Mutating a nanobody against an SH3 domain-containing protein

The target was an SH3 domain-containing protein from Pseudonocardiaceae.

Target sequence: MGTRLRKFGAGLAAFMLATTGASIFTASPAVAAVPCGPSAPDKDTRIAQTVNKDPRFPLGVQMRTGPGLNCDPIVRVPWEAWVDLNCFRRGDSVNGVTTWSAVRFAQHFGWISDYHLSGQGSNFNCG

Starting nanobody: EVQLVESGGGTVQPGGSLRLSCEVSGTTLEIDLMGWDRQAPGKQRELVATISSRGVIYYADSVKGRFAISRDKDKNTVYLEMNNLKPEDTAVYYCDVDLYDPAANKEAHSWGQGTQVTVSS

Predicted structure:
Amino acid sequence: MGTRLRKFGAGLAAFMLATTGASIFTASPAVAAVPCGPSAPDKDTRIAQTVNKDPRFPLGVQMRTGPGLNCDPIVRVPWEAWVDLNCFRRGDSVNGVTTWSAVRFAQHFGWISDYHLSGQGSNFNCG
Amino acid sequence: EVQLVESGGGTVQPGGSLRLSCEVSGTTLEIDLMGWDRQAPGKQRELVATISSRGVIYYADSVKGRFAISRDKDKNTVYLEMNNLKPEDTAVYYCDVDLYDPAANKEAHSWGQGTQVTVSS
């Protein structure tokens, strides 16, 4: 499973930079990358269905190696597919939802944002 | 800005073979995943195959064992080798990509205009 390090964003750079006074007109401070490859014990016996709430991605949602957009993709899970839930962790926000469930889909295991899972994904924190 | 150029479609007899190609240009973003989907007349668009940046491959059940996806990272090109083609494979085939912007921590998706594959006797 791979890890992708998030670069400093165009927002809040603290500090930096050519300076001309007390005003900060620079990029945002670095946002810490979400760890990829975290453990996900099978605490949830339920299944969920992938739910299309984003017209930019008409074919499905990416399953990733961790609960963040910085984590490498594994496969695209088609919309309306059933996945087996393990547990959830907090990670990157997707349309205001900061939790991701670890799921099994076919032979693949990974993380999907709860924004795209029926019932808001797993109710059990992975710990 | 992102451009996907598909090629390799055409008409073949049942049992024949075709190789589709798609070259992605006009972006400096990371190409997280490349794939192929298809849409037959009167049917919903369906995922055919994907290959991730780490080489993880997915196939729809309807094409397993007959189709092979591959990519050339140096050329940002994805291929679909289609063998033992059947009339039910007749469709417009679309190349698509999932992109990742590490500076913004954002994902995006684009796809091409499609190439026709027709399998008829």

All structures and binding outcomes here were computed, not measured.

The first trial was Val56Ala, in the binder's CDR2 loop. Judged against the starting design, its predicted hold on the target was about the same. Valine had rested against target Ile74, which alanine only grazed, so that contact seemed to contribute little. The starting design was kept.

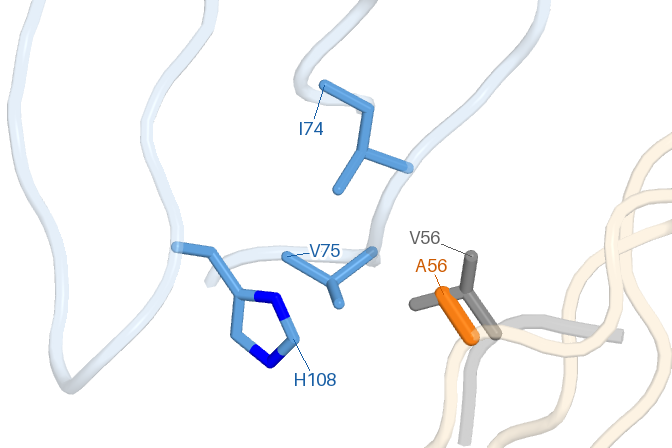
Val56Ala, with the old side chain gray, the new one orange, and target Ile74, Val75 and His108 blue. Here and below, any dashes link polar atoms that lie close in one sampled model; only those that persist from model to model count as bonds in the text.

When Asp96Gly, Asp98Met and Tyr100Ser were applied to CDR3, predicted binding fell sharply. Both aspartates had formed salt bridges with target Arg76, Asp98 had hydrogen-bonded to target Gln62, and Tyr100 had lain against target Leu69 and Asn70. The variant could not be placed reliably and was dropped, with no way to divide the blame.

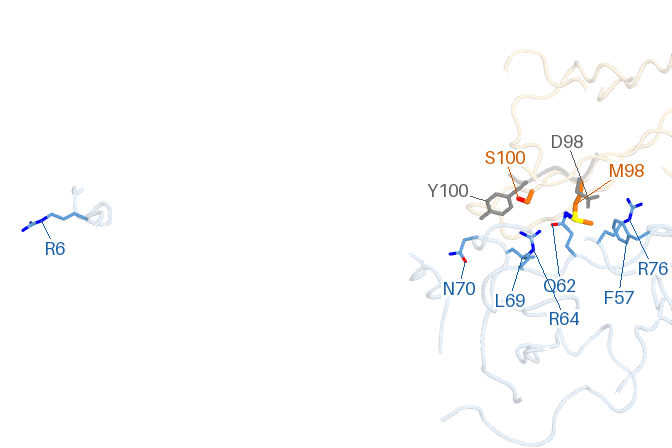
Asp98Met and Tyr100Ser near target Gln62, Leu69, Asn70 and Arg76.

Per the model, Ser52Asn in CDR2 probably raised affinity. Serine had simply touched target Pro73, whereas asparagine hydrogen-bonded to the backbone of target Pro73 and Ile74 and leaned on Ile74. The longer amide's reach apparently outweighed the loss of binder Asp32's salt bridge with target Arg64. This became the best design so far.

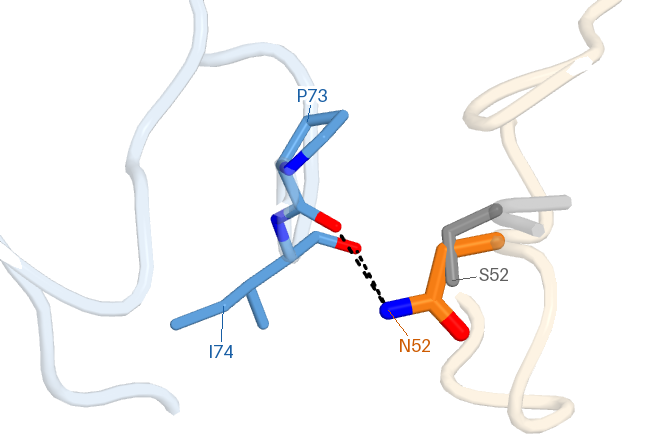
Ser52Asn beside target Pro73 and Ile74.

What Ile57Pro did was reduce predicted binding. This CDR2 isoleucine had only brushed target Val75 and His108, and proline made no consistent contact. However, binder Asn52 lost its hydrogen bond to target Pro73, suggesting that proline's constrained backbone disturbed the loop. Isoleucine stayed.

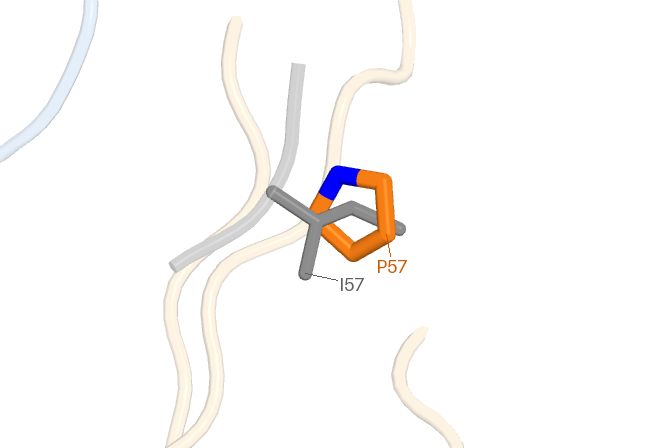
Ile57Pro, with no target residue near enough to draw.

Against the best design so far, the Tyr100Met variant's predicted hold was far looser. The CDR3 tyrosine had covered target Leu69 and Asn70, and with methionine no dependable complex emerged. A flexible chain seemed a poor substitute for the broad ring, which was retained.

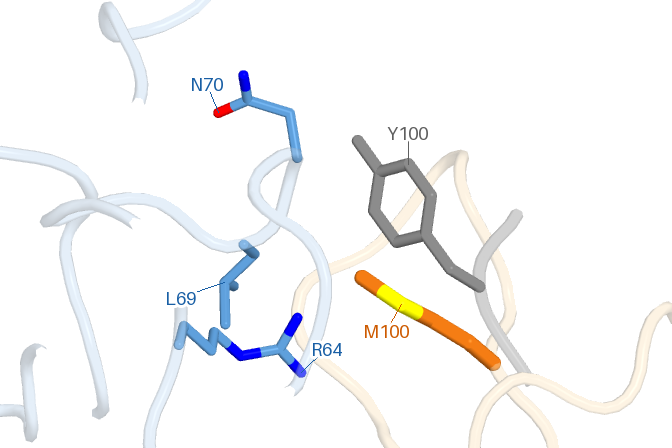
Tyr100Met near target Arg64, Leu69 and Asn70.

With Leu33Trp, Thr50Trp and Asp96Tyr applied, one in each CDR, modelled binding dropped steeply. Leu33 had nestled against target Pro73, Val75 and Arg76, Thr50 had skimmed Val75 and Arg76, and Asp96 had paired with Arg76's charge. The large rings may have crowded this patch, but the variant's placement was too uncertain to tell. None was kept.

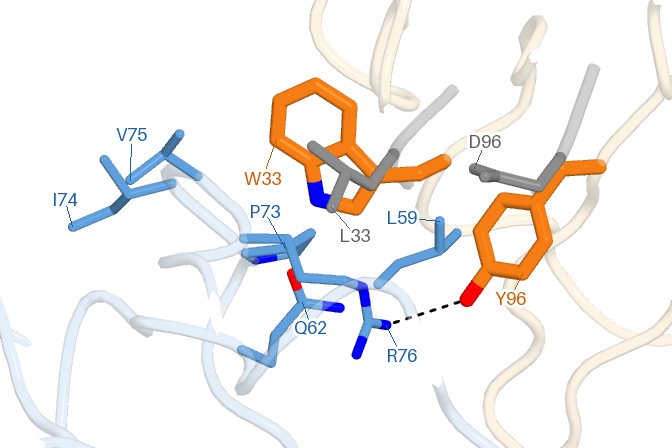
Leu33Trp and Asp96Tyr near target Pro73, Val75 and Arg76.

According to the model, His109Tyr in CDR3 probably boosted affinity. Histidine had met target Phe57, and tyrosine extended that contact to target Pro58 and Arg76. The larger ring plausibly covered more of this nonpolar stretch of loop. It was carried forward alongside Asn52.

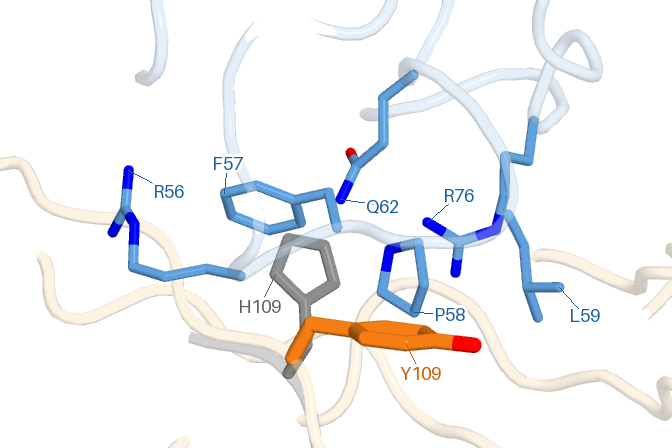
His109Tyr beside target Phe57, Pro58 and Arg76.

The effect of Leu33Ile in CDR1 was to weaken predicted binding. Isoleucine kept leucine's contacts with target Pro73, Val75 and Arg76 and added Gln62. Meanwhile, target Arg76 gained contact with binder Thr50 and lost it with binder Tyr109. These exchanges did not clearly explain the decline, and the variant was set aside.

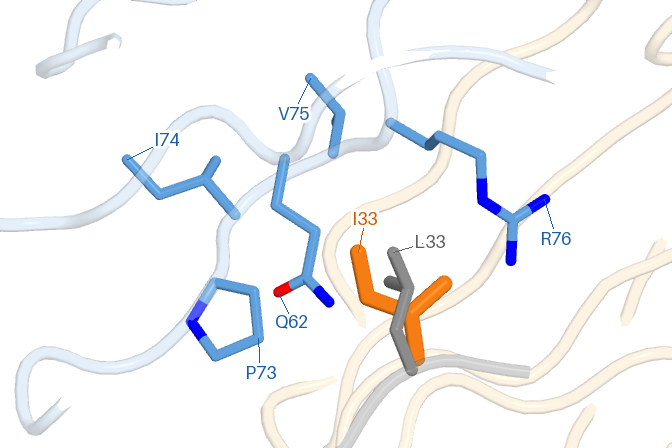
Leu33Ile among target Gln62, Pro73, Val75 and Arg76.

The next trial combined Glu30Arg, Leu33Ile and Asn52Ser. Compared with the best design so far, its modelled grip was firmer. In CDR1, Glu30 had lacked a stable partner, while arginine hydrogen-bonded to the backbone of target Asn70, despite lying near the similarly charged target Arg64. Ile33 again reached target Gln62, and Ser52 gave up asparagine's hydrogen bonds to rest on target Pro73.

Elsewhere, binder Asp32 recovered its salt bridge with target Arg64, while binder Asp98 lost its hydrogen bond to target Gln62. Since Ile33 and Ser52 had each been the poorer option before, Arg30 was a plausible source of the gain, though this trial did not isolate it. All three were carried forward.

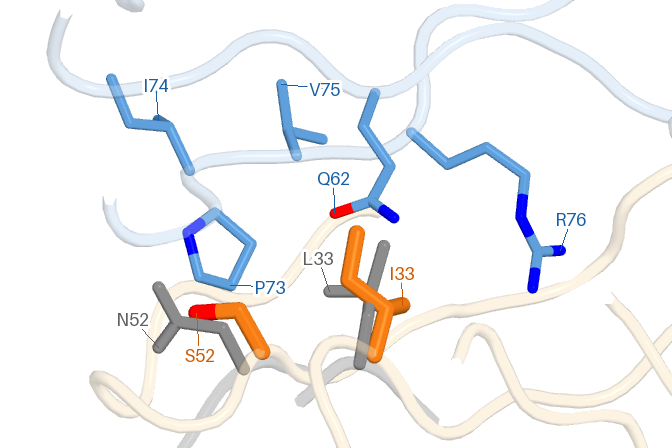
Leu33Ile and Asn52Ser near target Gln62, Pro73, Ile74 and Arg76.

When Ser53Arg, Val56Pro and Tyr109Gly were introduced, predicted binding went far down. Arg53 gained a salt bridge with target Asp72, and Pro56 still met target Ile74, but glycine surrendered the ring's packing against target Phe57 and Pro58. That loss, or strain from proline, may have outweighed the new charge pair. The set was discarded.

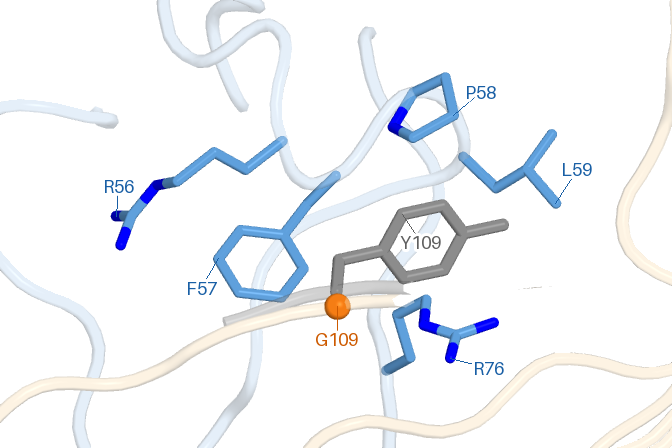
Tyr109Gly near target Arg56, Phe57 and Pro58.

Per the model, Tyr58Asn in CDR2 probably lowered affinity. Tyrosine had spanned target Val75, Pro78 and Phe105, a hydrophobic patch that asparagine scarcely reached, and binder Leu47 also lost touch with Pro78. A small polar group seemed ill suited there, and tyrosine remained.

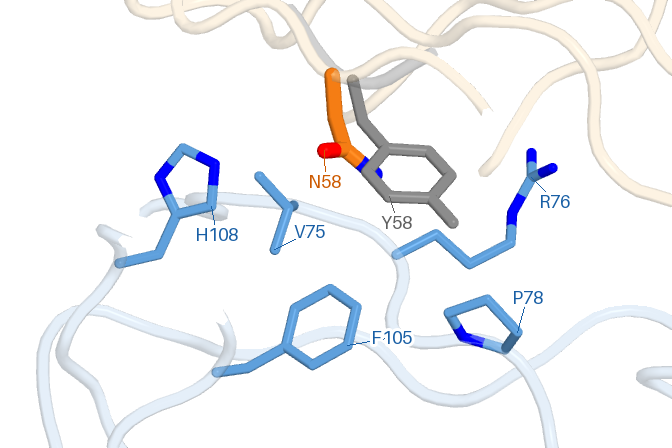
Tyr58Asn beside target Val75, Pro78 and Phe105.

What Ser53Phe, Arg54Lys and Asp98Leu did together was cut predicted binding severely. Phe53 touched target Asp72 and Lys54 preserved the salt bridge to it, but Leu98 could not pair with target Arg76. The binder also shifted, and its Asp32 parted from target Arg64. Poorer charge matching was one possible cause, and the variant was dropped.

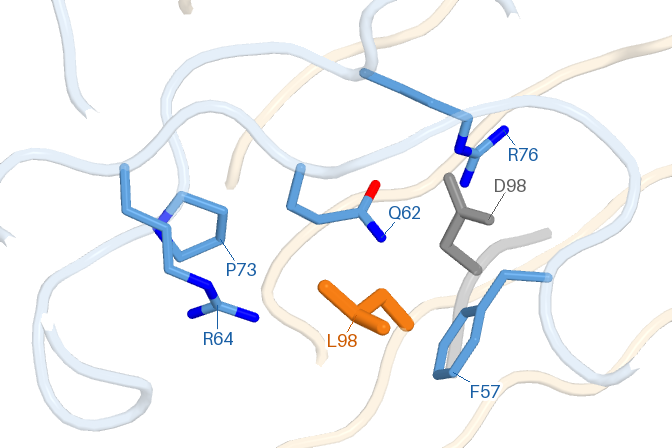
Asp98Leu near target Gln62, Arg64 and Arg76.

Judged against the best design so far, the Arg30Ser variant's computed hold was much looser. Serine lost the hydrogen bond to target Asn70's backbone and merely grazed target Thr3, while binder Arg54 slipped off target Thr65. This lone mutation supported keeping Arg30, whose length presumably let it reach the target loop.

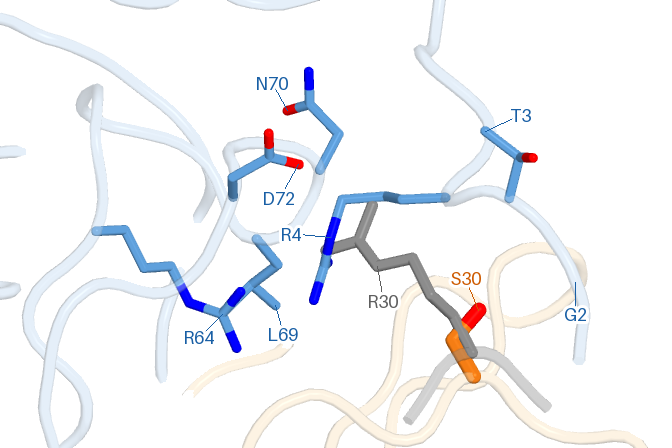
Arg30Ser with target Thr3, Arg64 and Asn70.

Once Ser53Trp, Tyr58Leu and Asp96Tyr were applied, expected binding fell a long way. Trp53 found no lasting partner, Leu58 met target Val75 and Phe105 but missed Pro78, and Tyr96 replaced a salt bridge to target Arg76 with simple packing. Binder Arg30 also lost its backbone hydrogen bond. Any of these changes might have contributed, and none was kept.

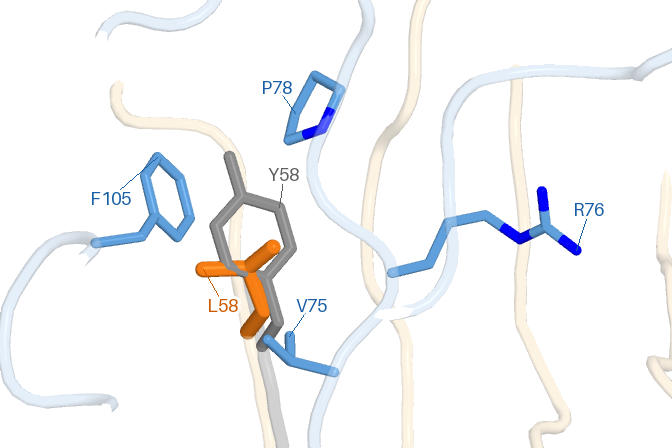
Tyr58Leu beside target Val75, Pro78 and Phe105.

In the model, Arg54Trp, Tyr100Asn and Asn105Phe lowered affinity greatly. Trp54 exchanged a salt bridge with target Asp72 for a hydrogen bond. Asn100 bonded to target Leu69's backbone but lacked tyrosine's packing, and Phe105 touched Leu69 instead of hydrogen-bonding to target Asp92. The new contacts were apparently poor compensation, and the set was rejected.

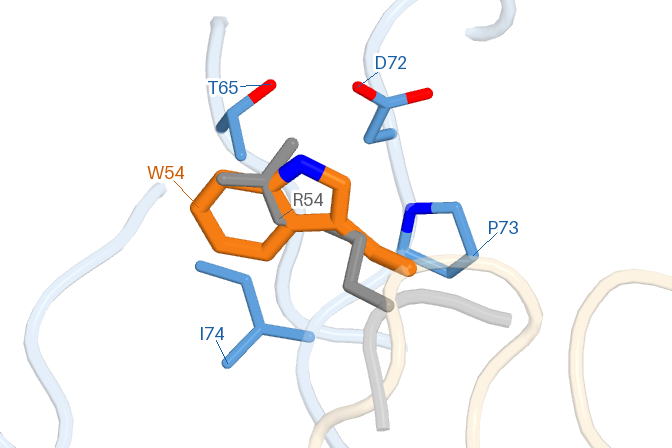
Arg54Trp near target Thr65 and Asp72.

The net effect of Arg30Phe, Asp32Glu and Arg54Ser was a large loss of predicted binding. Glu32 formed salt bridges with target Arg4 and Arg64, and Phe30 leaned on Arg4. However, Arg30's bond to target Asn70 and Arg54's pairing with target Asp72 both vanished, suggesting that this loop mattered more than the added contacts. The variant was left behind.

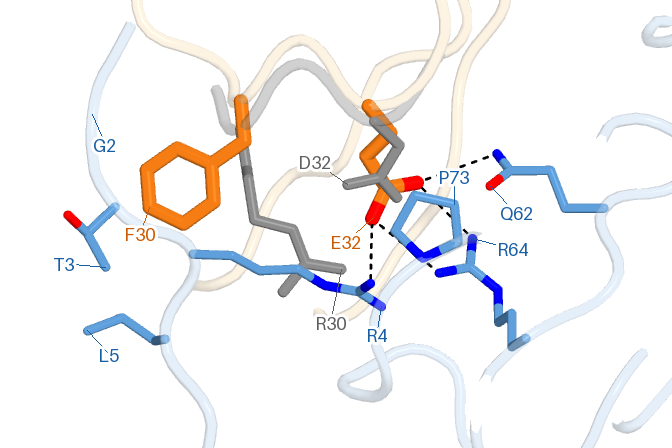
Asp32Glu and Arg30Phe near target Arg4, Gln62 and Arg64.

With Arg30Lys, Asp32Leu and Ser53Asn, the predicted hold was far looser than that of the best design so far. Lys30 paired with target Asp72 instead of bonding to Asn70, Leu32 kept touching target Pro73 but lost the salt bridge to Arg64, and Asn53 made only glancing contact. Keeping a positive charge at position 30 was seemingly insufficient in this combination, which was discarded.

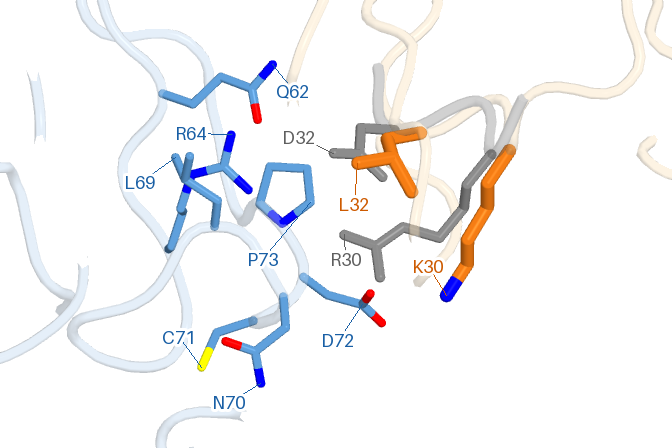
Asp32Leu and Arg30Lys near target Arg64, Asn70, Asp72 and Pro73.

When Ser52Leu, Arg54Ile and Glu107Asn were applied, predicted binding plunged. Ser52 had sat against target Pro73, while Arg54 and Glu107 had formed salt bridges with target Asp72 and Arg64, respectively. Removing both charges may have been costly, but there was no trustworthy structure to check. These mutations were not kept.

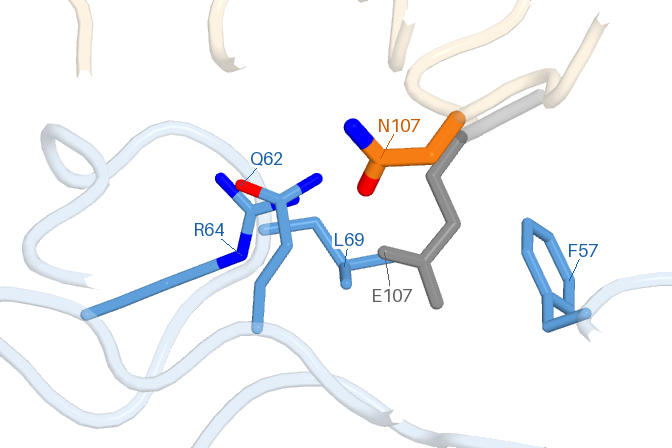
Glu107Asn, overlaid on the earlier design's pose, near target Phe57, Arg64 and Leu69.

The best design overall came from the ninth trial and differed from the start by Glu30Arg, Leu33Ile and His109Tyr. It was predicted to bind far better than the starting nanobody, through a confidently modelled interface.

Final sequence: EVQLVESGGGTVQPGGSLRLSCEVSGTTLRIDIMGWDRQAPGKQRELVATISSRGVIYYADSVKGRFAISRDKDKNTVYLEMNNLKPEDTAVYYCDVDLYDPAANKEAYSWGQGTQVTVSS

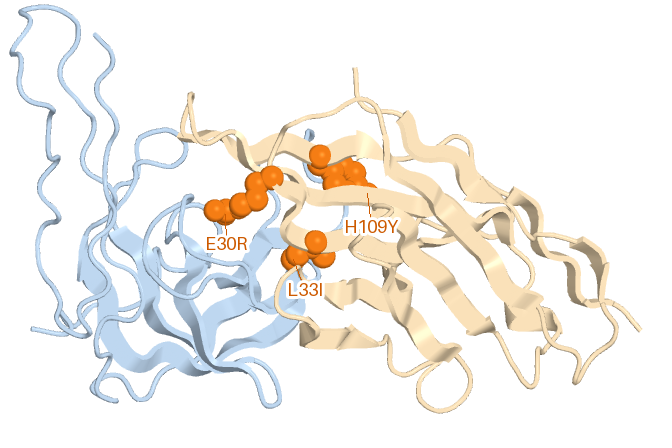
The whole final complex, with the target pale blue, the binder pale orange and the side chains that differ from the start as orange spheres.

The predictions favored a binder with tyrosine rings on the target's nonpolar patches: Tyr58 on target Val75, Pro78 and Phe105, Tyr100 on target Leu69 and neighboring Asn70, and Tyr109 on target Phe57 and Pro58. They also favored Arg30, a long hydrogen-bond donor reaching target Asn70's backbone. Single mutations supported each of these choices.

Around those positions, the predictions favored complementary charges, although that evidence came from combined mutations: binder Asp96 and Asp98 facing target Arg76, binder Asp32 and Glu107 facing target Arg64, and binder Arg54 facing target Asp72. Binder position 56 tolerated alanine. Leu33 and Asn52 were preferred when tested singly, even though the final design carried neither. The changes to avoid, by these predictions, were proline at position 57, smaller replacements for the tyrosines or Arg30, and combinations that traded salt bridges for bulk.